The target was a bacterial antibiotic biosynthesis monooxygenase.

Target sequence: MTVITAVLEAHPGREAELETELRKLVAQVAQEPGALEYTLHRAPDHASRFYFYERYRDQAAVDAHWATPYFKHFLDCVPELCATPPVVKFYESLSAIHEHRRA

Starting nanobody, numbered sequentially along the chain: QVQLVESGGGLVQAGGSLRLSCAASGFTVRIYAVHWYRQAPGKEREWVAAIFIKIDFKHYADSVKGRFTISRDNAKNTVYLQMNSLKPEDTAVYYCNVDAVDDYNISGEYWGQGTQVTVSS

Structure prediction before any mutation:
């Protein structure tokens, strides 16, 4: 189980365009069997800041994600749309809950 | 233990060039990203350039695009910053920052000691 977080910061004026590309990326990642979670967030007090929480079965699943044509296409867009590179961190999951069912 | 050594700084005339090196040693970790930062006196540290190793992705701050090039020599485990068309505003201490993961996929962040770049007008 591999957890990755990524923070992306849009150039001023490119926020909507970056969101469009990020939403396209999420839709494409949804079809990867090794991608267990891929959740896009926006900071409520920073219109330019987006955050990914990503969870993969293993490192091979991460490598497969990075090798896809649509991820490489997204990376080609990043220097134009983002002020700085994505801030990426790796984590090991220690503990979690399952989603609660309605009572 | 991972250690980072920057080198290649110095004094140069405006319009000149320098090449900085960041050499990593102590190699039980996989490097996945290398950044260069700089800090001028009295200012906050600012990001300059990045290379993501496995995905061959490079990104530059707007202030250095077209003048600076980040590159890697896998045989020497070294990352370079080629700085061309230097300007007095490029004067700063330049720091190498490495993001790496160990055999257990636990992230670590490492900083070098910095190398001074001084650009005279």
């Amino acid at each position: 189980m591999t957890v990755i977080t990524a923070v992306l910061e849009a150039h001023p004026g490119r926020e909507a365009e970056l969101e469009t590309e990020l939403r396209k990326l999420v839709a494409q990642v949804a079809q990867e069997p090794g991608a267990l979670e891929y959740t896009l967030h926006r900071a409520p007090d920073h219109a330019s800041r987006f955050y990914f929480y990503e969870r993969y079965r293993d490192q091979a699943a991460v490598d497969a994600h990075w090798a896809t044509p649509y991820f490489k296409h997204f990376l080609d867009c990043v220097p134009e749309l983002c002020a700085t590179p994505p801030v990426v961190k790796f984590y090991e999951s220690l503990s979690a809950i399952h989603e609660h069912r309605r009572a | 233990q991972v250690q980072l050594v920057e080198s290649g700084g110095g004094l140069v005339q405006a319009g000149g060039s320098l090449r900085l090196s960041c050499a990593a040693s102590g190699f039980t970790v996989r490097i996945y990203a290398v950044h260069w930062y700089r800090q001028a006196p009295g200012k906050e540290r600012e990001w300059v350039a990045a290379i993501f190793i496995k995905i061959d992705f490079k990104h530059y701050a707007d202030s250095v695009k077209g003048r600076f090039t980040i590159s890697r020599d896998n045989a020497k485990n070294t990352v370079y910053l080629q700085m061309n068309s230097l300007k007095p505003e490029d004067t700063a201490v330049y720091y190498c920052n490495v993001d790496a993961v160990d055999d257990y996929n636990i992230s670590g962040e490492y900083w070098g000691q910095g190398t001074q770049v001084t650009v005279s007008s």

All structures here were predicted, and every outcome was computed from their interfaces rather than measured.

The first step, Asn105→Gly in the nanobody's CDR3, was predicted to be harmless, with no real gain either. Asn105 had only grazed target Thr2, Gln59, Phe90 and Tyr91, and glycine still brushed the latter two, so there was apparently little to lose. The starting design remained the current lead.

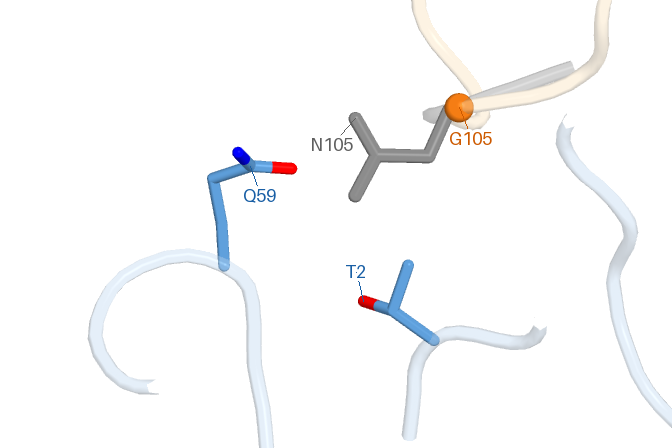
Asn105→Gly near target Thr2 and Gln59, with the old side chain in gray, the new residue in orange and the target residues in blue. Only one of the repeated predictions is pictured each time, with dashes for its possible hydrogen bonds; the text counts only contacts that most of the models share.

Ile106→Val, next door in CDR3, was predicted to be helpful. Isoleucine had hardly reached target Glu92, whereas valine packed against it. The shorter branched side chain may have settled more easily beside that target loop. This design became the current lead.

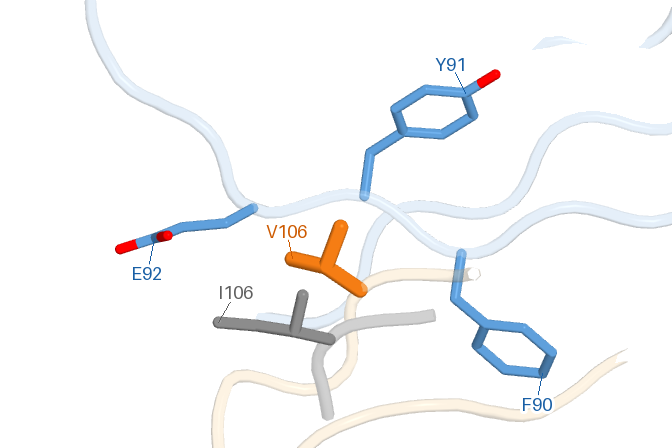
Ile106→Val with target Phe90, Tyr91 and Glu92.

The CDR3 pair Asp99→Ile/Ser107→Tyr came out as very harmful in the prediction. Isoleucine could not replace Asp99's salt bridge to target Lys89. Tyr107 lay against target Phe90 but lacked serine's hydrogen bonds to its backbone, and binder Tyr32 lost its bond to the backbone of target Val88. Either mutation could have been responsible, and neither was kept.

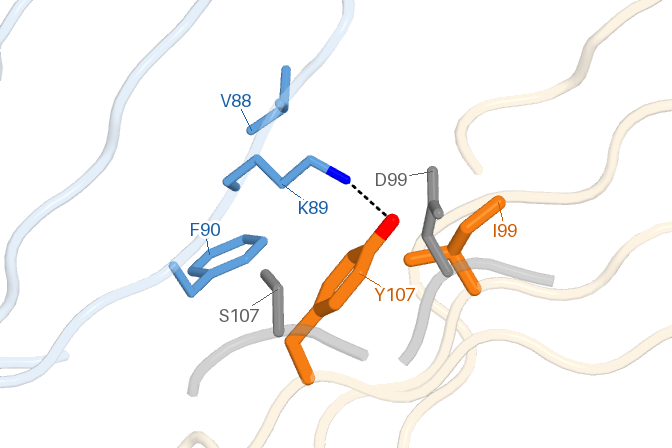
Asp99→Ile/Ser107→Tyr with target Val88, Lys89 and Phe90.

For Val101→Thr in CDR3, the predicted effect was helpful, and the mutation joined the current lead. Both residues rested against target Phe90, so the contacts did not explain the gain. Threonine has nearly valine's shape, and its hydroxyl perhaps suited a partly exposed spot.

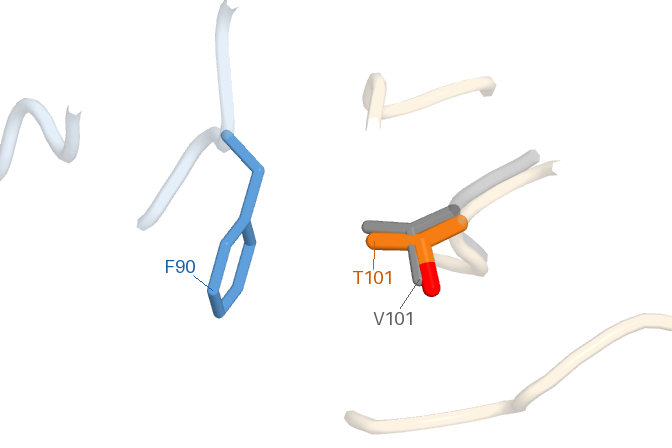
Val101→Thr beside target Phe90.

His59→Leu/Ser107→Met, in CDR2 and CDR3, was predicted to be very harmful. Leucine still covered target Val78, Pro79 and Pro85, but gave up histidine's contacts with Cys82 and Thr84, including a hydrogen bond to the Cys82 backbone. Methionine likewise preserved packing against target Lys89 and Phe90 while the bonds to the Phe90 backbone disappeared. Hydrophobic contact seemed a poor substitute for these polar links, and the pair was dropped.

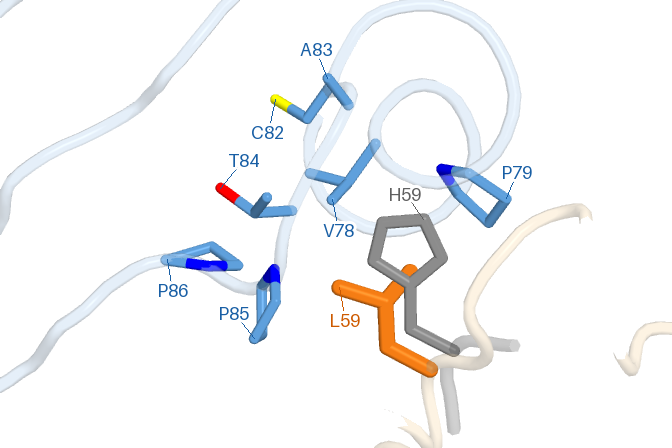
His59→Leu with target Val78, Pro79, Cys82, Thr84 and Pro85.

Next came Tyr104→Glu in CDR3, which was predicted to be harmful and was not retained. Tyrosine had only skimmed target Glu92, and glutamate put a second negative charge close to it, probably causing repulsion. Binder Val106 also lost its packing there, and the salt bridge from binder Lys54 to target Asp63 opened.

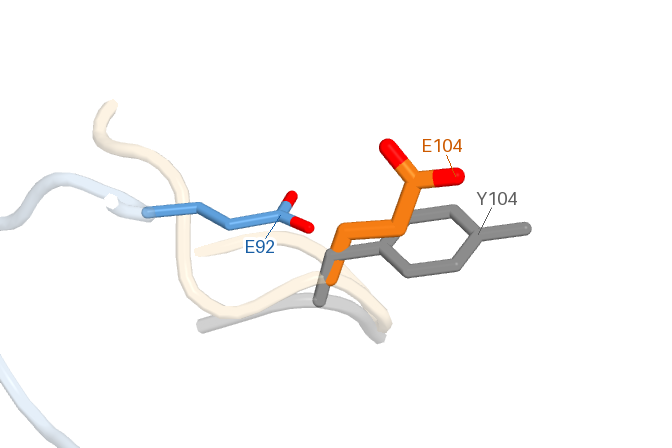
Tyr104→Glu beside target Glu92.

With His35→Asn/Phe57→Ala, in CDR1 and CDR2, the computed effect was very harmful. His35 had been marginal at target Pro85, while Phe57 had covered Leu75, Val78 and Pro79 on a target helix. Removing that ring was the likelier problem, but the mutant could not be placed reliably on the target, leaving no new contacts to inspect. The current lead stood.

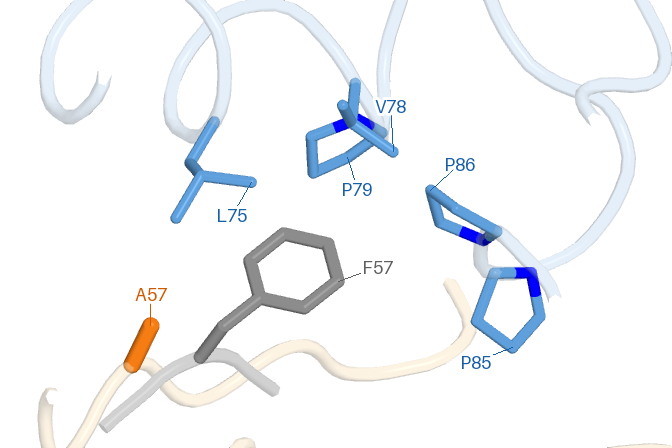
Phe57→Ala with target Leu75, Val78, Pro79, Pro85 and Pro86.

Thr101→Glu in CDR3 was predicted to be strongly harmful. Glutamate still contacted target Phe90, but the salt bridges from binder Asp99 to target Lys89 and binder Lys54 to target Asp63 were lost, along with packing at target Glu92. An extra acid near Asp99 may have disturbed the loop in a way that a small neutral residue did not. Threonine stayed.

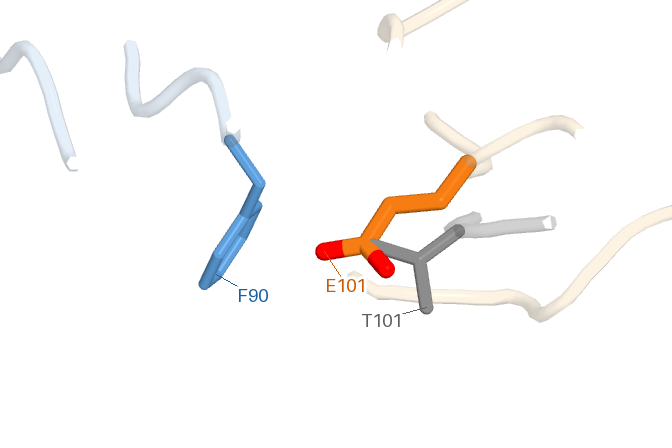
Thr101→Glu beside target Phe90.

On its own, the CDR2 mutation Phe57→Met was very harmful by prediction. Methionine held on to target Val78 and reached Pro86, but let go of Leu75 and Pro79. This suggested that the hydrophobic patch needed the breadth of a rigid ring, which a flexible chain could not supply. Phenylalanine was retained.

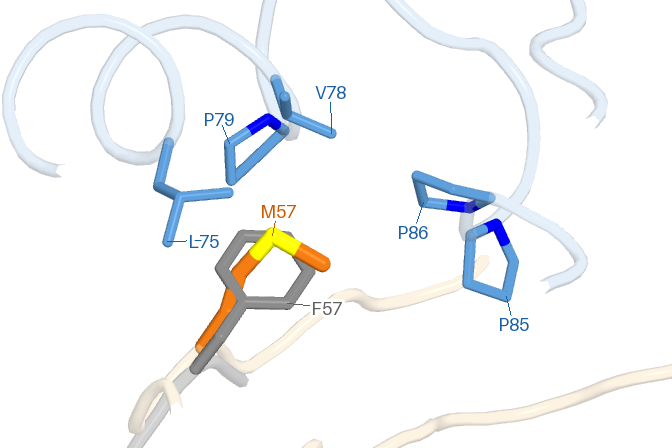
Phe57→Met with target Leu75, Val78, Pro79, Pro85 and Pro86.

The CDR3 reversion Val106→Ile was predicted to be harmful. Packing against target Glu92 gave way to a faint contact with Phe90. This agreed with the earlier preference for the shorter side chain, now with binder Thr101 present, and valine remained.

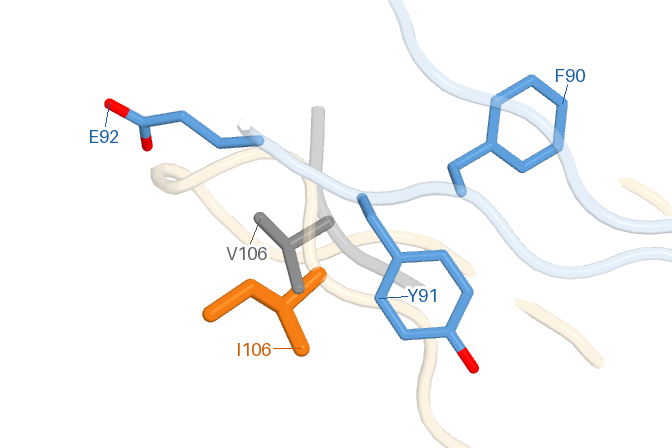
Val106→Ile with target Phe90, Tyr91 and Glu92.

Ser107→Glu, also in CDR3, had a very harmful predicted effect and was discarded. Serine had nestled against target Lys89 and Phe90 and hydrogen-bonded to the Phe90 backbone, partly through its own main chain. Glutamate made no consistent contact, and the salt bridges to target Asp63 and Lys89 vanished. A long, charged side chain probably could not fit so close to the strand.

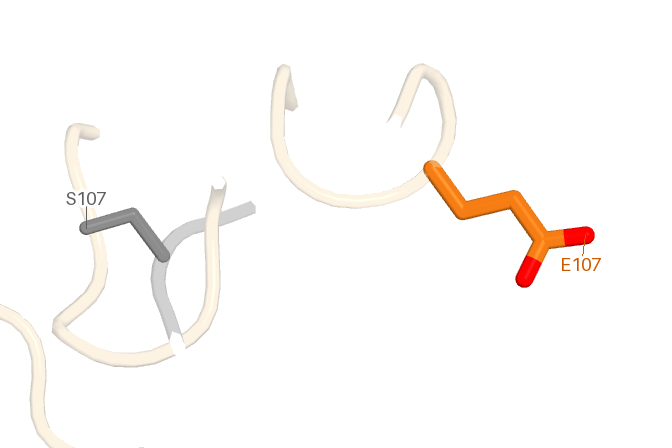
Ser107→Glu, with the old binder overlaid on the new pose and no target residue near enough to draw.

Ile55→Thr/Tyr104→Arg, spanning CDR2 and CDR3, was predicted to be helpful. Threonine preserved isoleucine's packing against target Trp66 and Leu75, while arginine turned a glancing contact with target Glu92 into a salt bridge. Elsewhere, binder Arg30 gained a hydrogen bond to target Gln59, and binder Phe52 and Lys54 added packing against target Pro86 and Asp63, respectively. Charge pairing would fit the opposite result with glutamate at 104, although neither mutation was tested alone. Both entered the current lead.

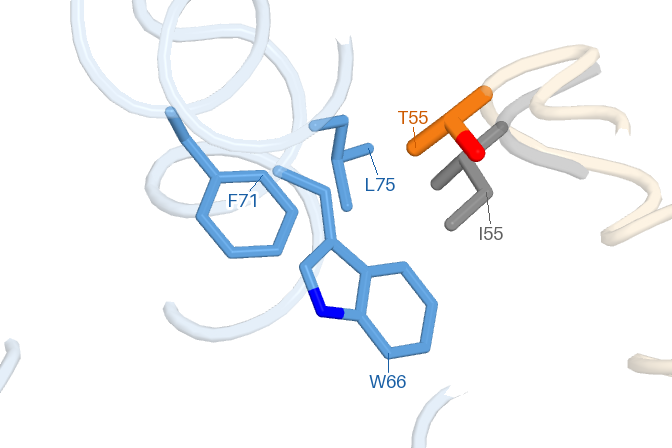
Ile55→Thr with target Trp66, Phe71 and Leu75.

The prediction for Ser107→Tyr/Glu109→Asp, both in CDR3, was that it would be very harmful. Tyrosine again touched target Phe90 without the backbone hydrogen bonds, and binder Tyr32 came away from target Val88. Aspartate lost only a marginal contact with target Lys89, making bulk at 107 the more plausible cause. Neither mutation was carried forward.

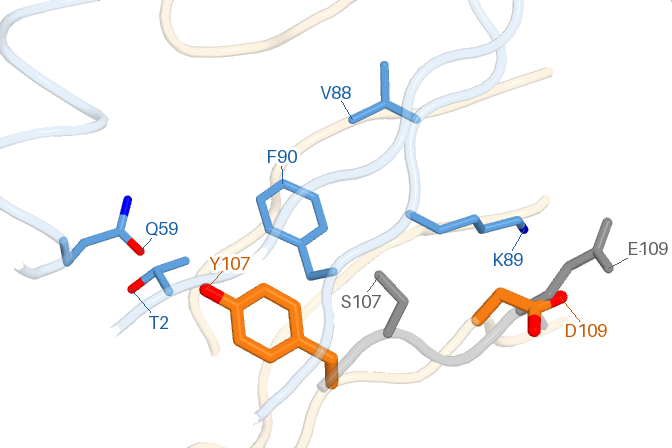
Ser107→Tyr/Glu109→Asp with target Thr2, Gln59, Val88, Lys89 and Phe90.

Another CDR3 step, Thr101→Ile/Gly108→Glu, was predicted to be harmful, leaving the current lead unchanged. Isoleucine met target Phe90 as threonine had, and position 108 made no stable contact before or after. The contacts offered no clear explanation, though losing the hydroxyl or glycine's flexibility might have mattered.

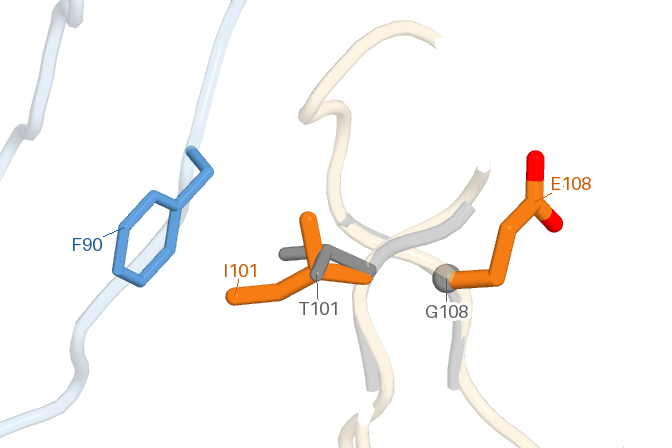
Thr101→Ile/Gly108→Glu with target Phe90.

His35→Val/Ser107→Met, in CDR1 and CDR3, was modelled as very harmful and set aside. Valine gave up only a light touch on target Pro85. Methionine stayed against target Phe90 but lost the backbone hydrogen bonds and the packing with Lys89, and binder Arg30 no longer bonded to target Gln59. This resembled the other replacements of Ser107, though a contribution from Val35 could not be excluded.

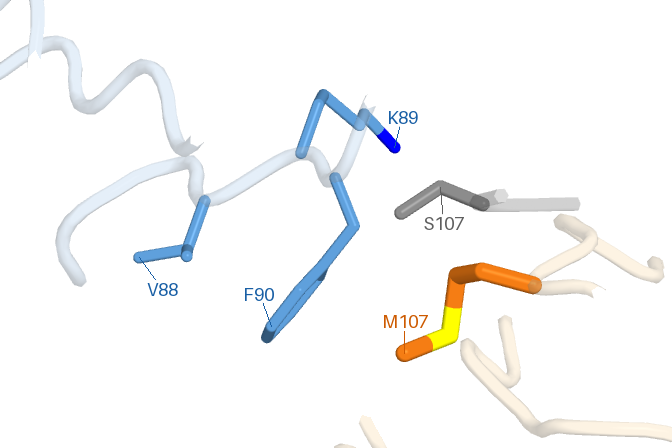
Ser107→Met with target Val88, Lys89 and Phe90.

Tyr32→Trp/Glu109→Tyr, again in CDR1 and CDR3, was predicted to be severely harmful. Tryptophan retained contact with target Phe90 but lost tyrosine's packing and backbone hydrogen bond at Val88, perhaps through its extra bulk and missing hydroxyl. Tyr109 gained packing and a hydrogen bond with target Lys89, but binder Arg104 and Asn105 lost their links to target Glu92 and Gln59. The local gain apparently did not cover these losses, and the current lead held.

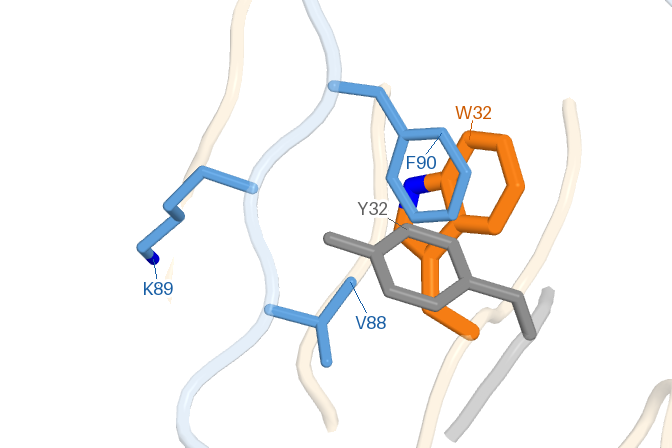
Tyr32→Trp with target Val88, Lys89 and Phe90.

For Asn105→Ile in CDR3, the predicted effect was very harmful. In the current lead, Asn105 hydrogen-bonded to target Gln59, whereas isoleucine found no lasting contact, and binder Asp99 lost its salt bridge to target Lys89. Glycine had been tolerated in a design without the Gln59 bond, so either that bond or isoleucine's branched bulk could have explained the difference. Asparagine stayed.

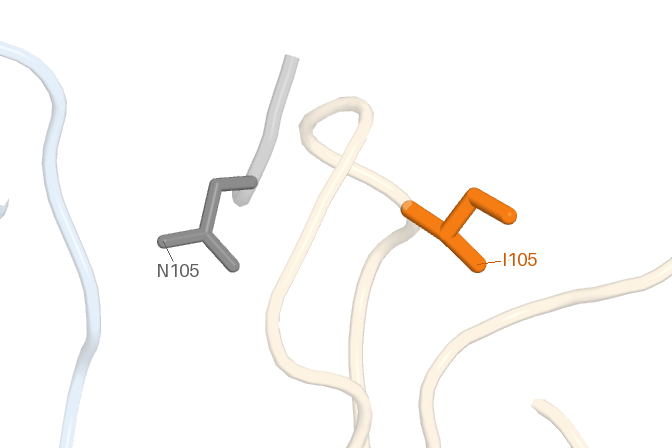
Asn105→Ile, with the old binder overlaid on the new pose and no target residue within drawing range.

The best design overall carried Ile55→Thr/Val101→Thr/Tyr104→Arg/Ile106→Val. It was predicted to be far better than the starting nanobody, with a confidently modelled interface.

Final sequence: QVQLVESGGGLVQAGGSLRLSCAASGFTVRIYAVHWYRQAPGKEREWVAAIFIKTDFKHYADSVKGRFTISRDNAKNTVYLQMNSLKPEDTAVYYCNVDATDDRNVSGEYWGQGTQVTVSS

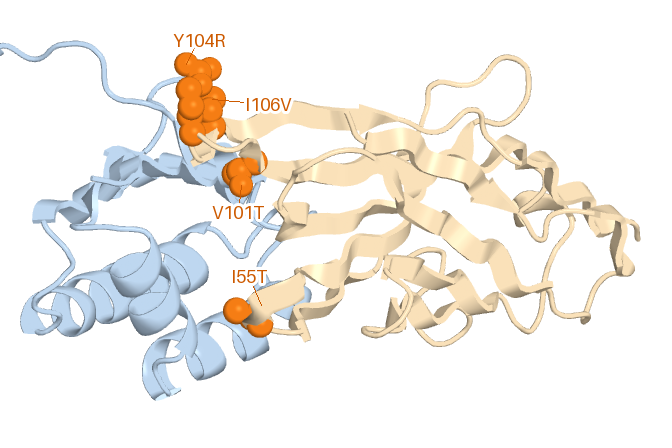
The whole final complex, with the target in pale blue, the binder in pale orange and side chains that differ from the start as orange spheres.

Taken together, the predictions favored a binder that hydrogen-bonded to the backbone of the target's Val88 to Phe90 strand, using Tyr32 and a small Ser107. They also favored an aromatic Phe57 over target Leu75, Val78 and Pro79, with binder His59 bonding to the backbone of target Cys82. Binder Trp47, Ala50 and Phe52 surrounded target Pro85, though they were never varied.

Around that core, the preferred design paired binder Lys54, Asp99 and Arg104 with the opposite charges of target Asp63, Lys89 and Glu92, and offered polar Arg30 and Asn105 to target Gln59. Compact side chains suited binder positions 101 and 106, and threonine sufficed at 55. The predictions argued against larger residues at binder position 107, glutamate at 101 or 104, isoleucine at 105, removing the ring at 57, and trading hydrogen bonds to the target backbone for extra bulk.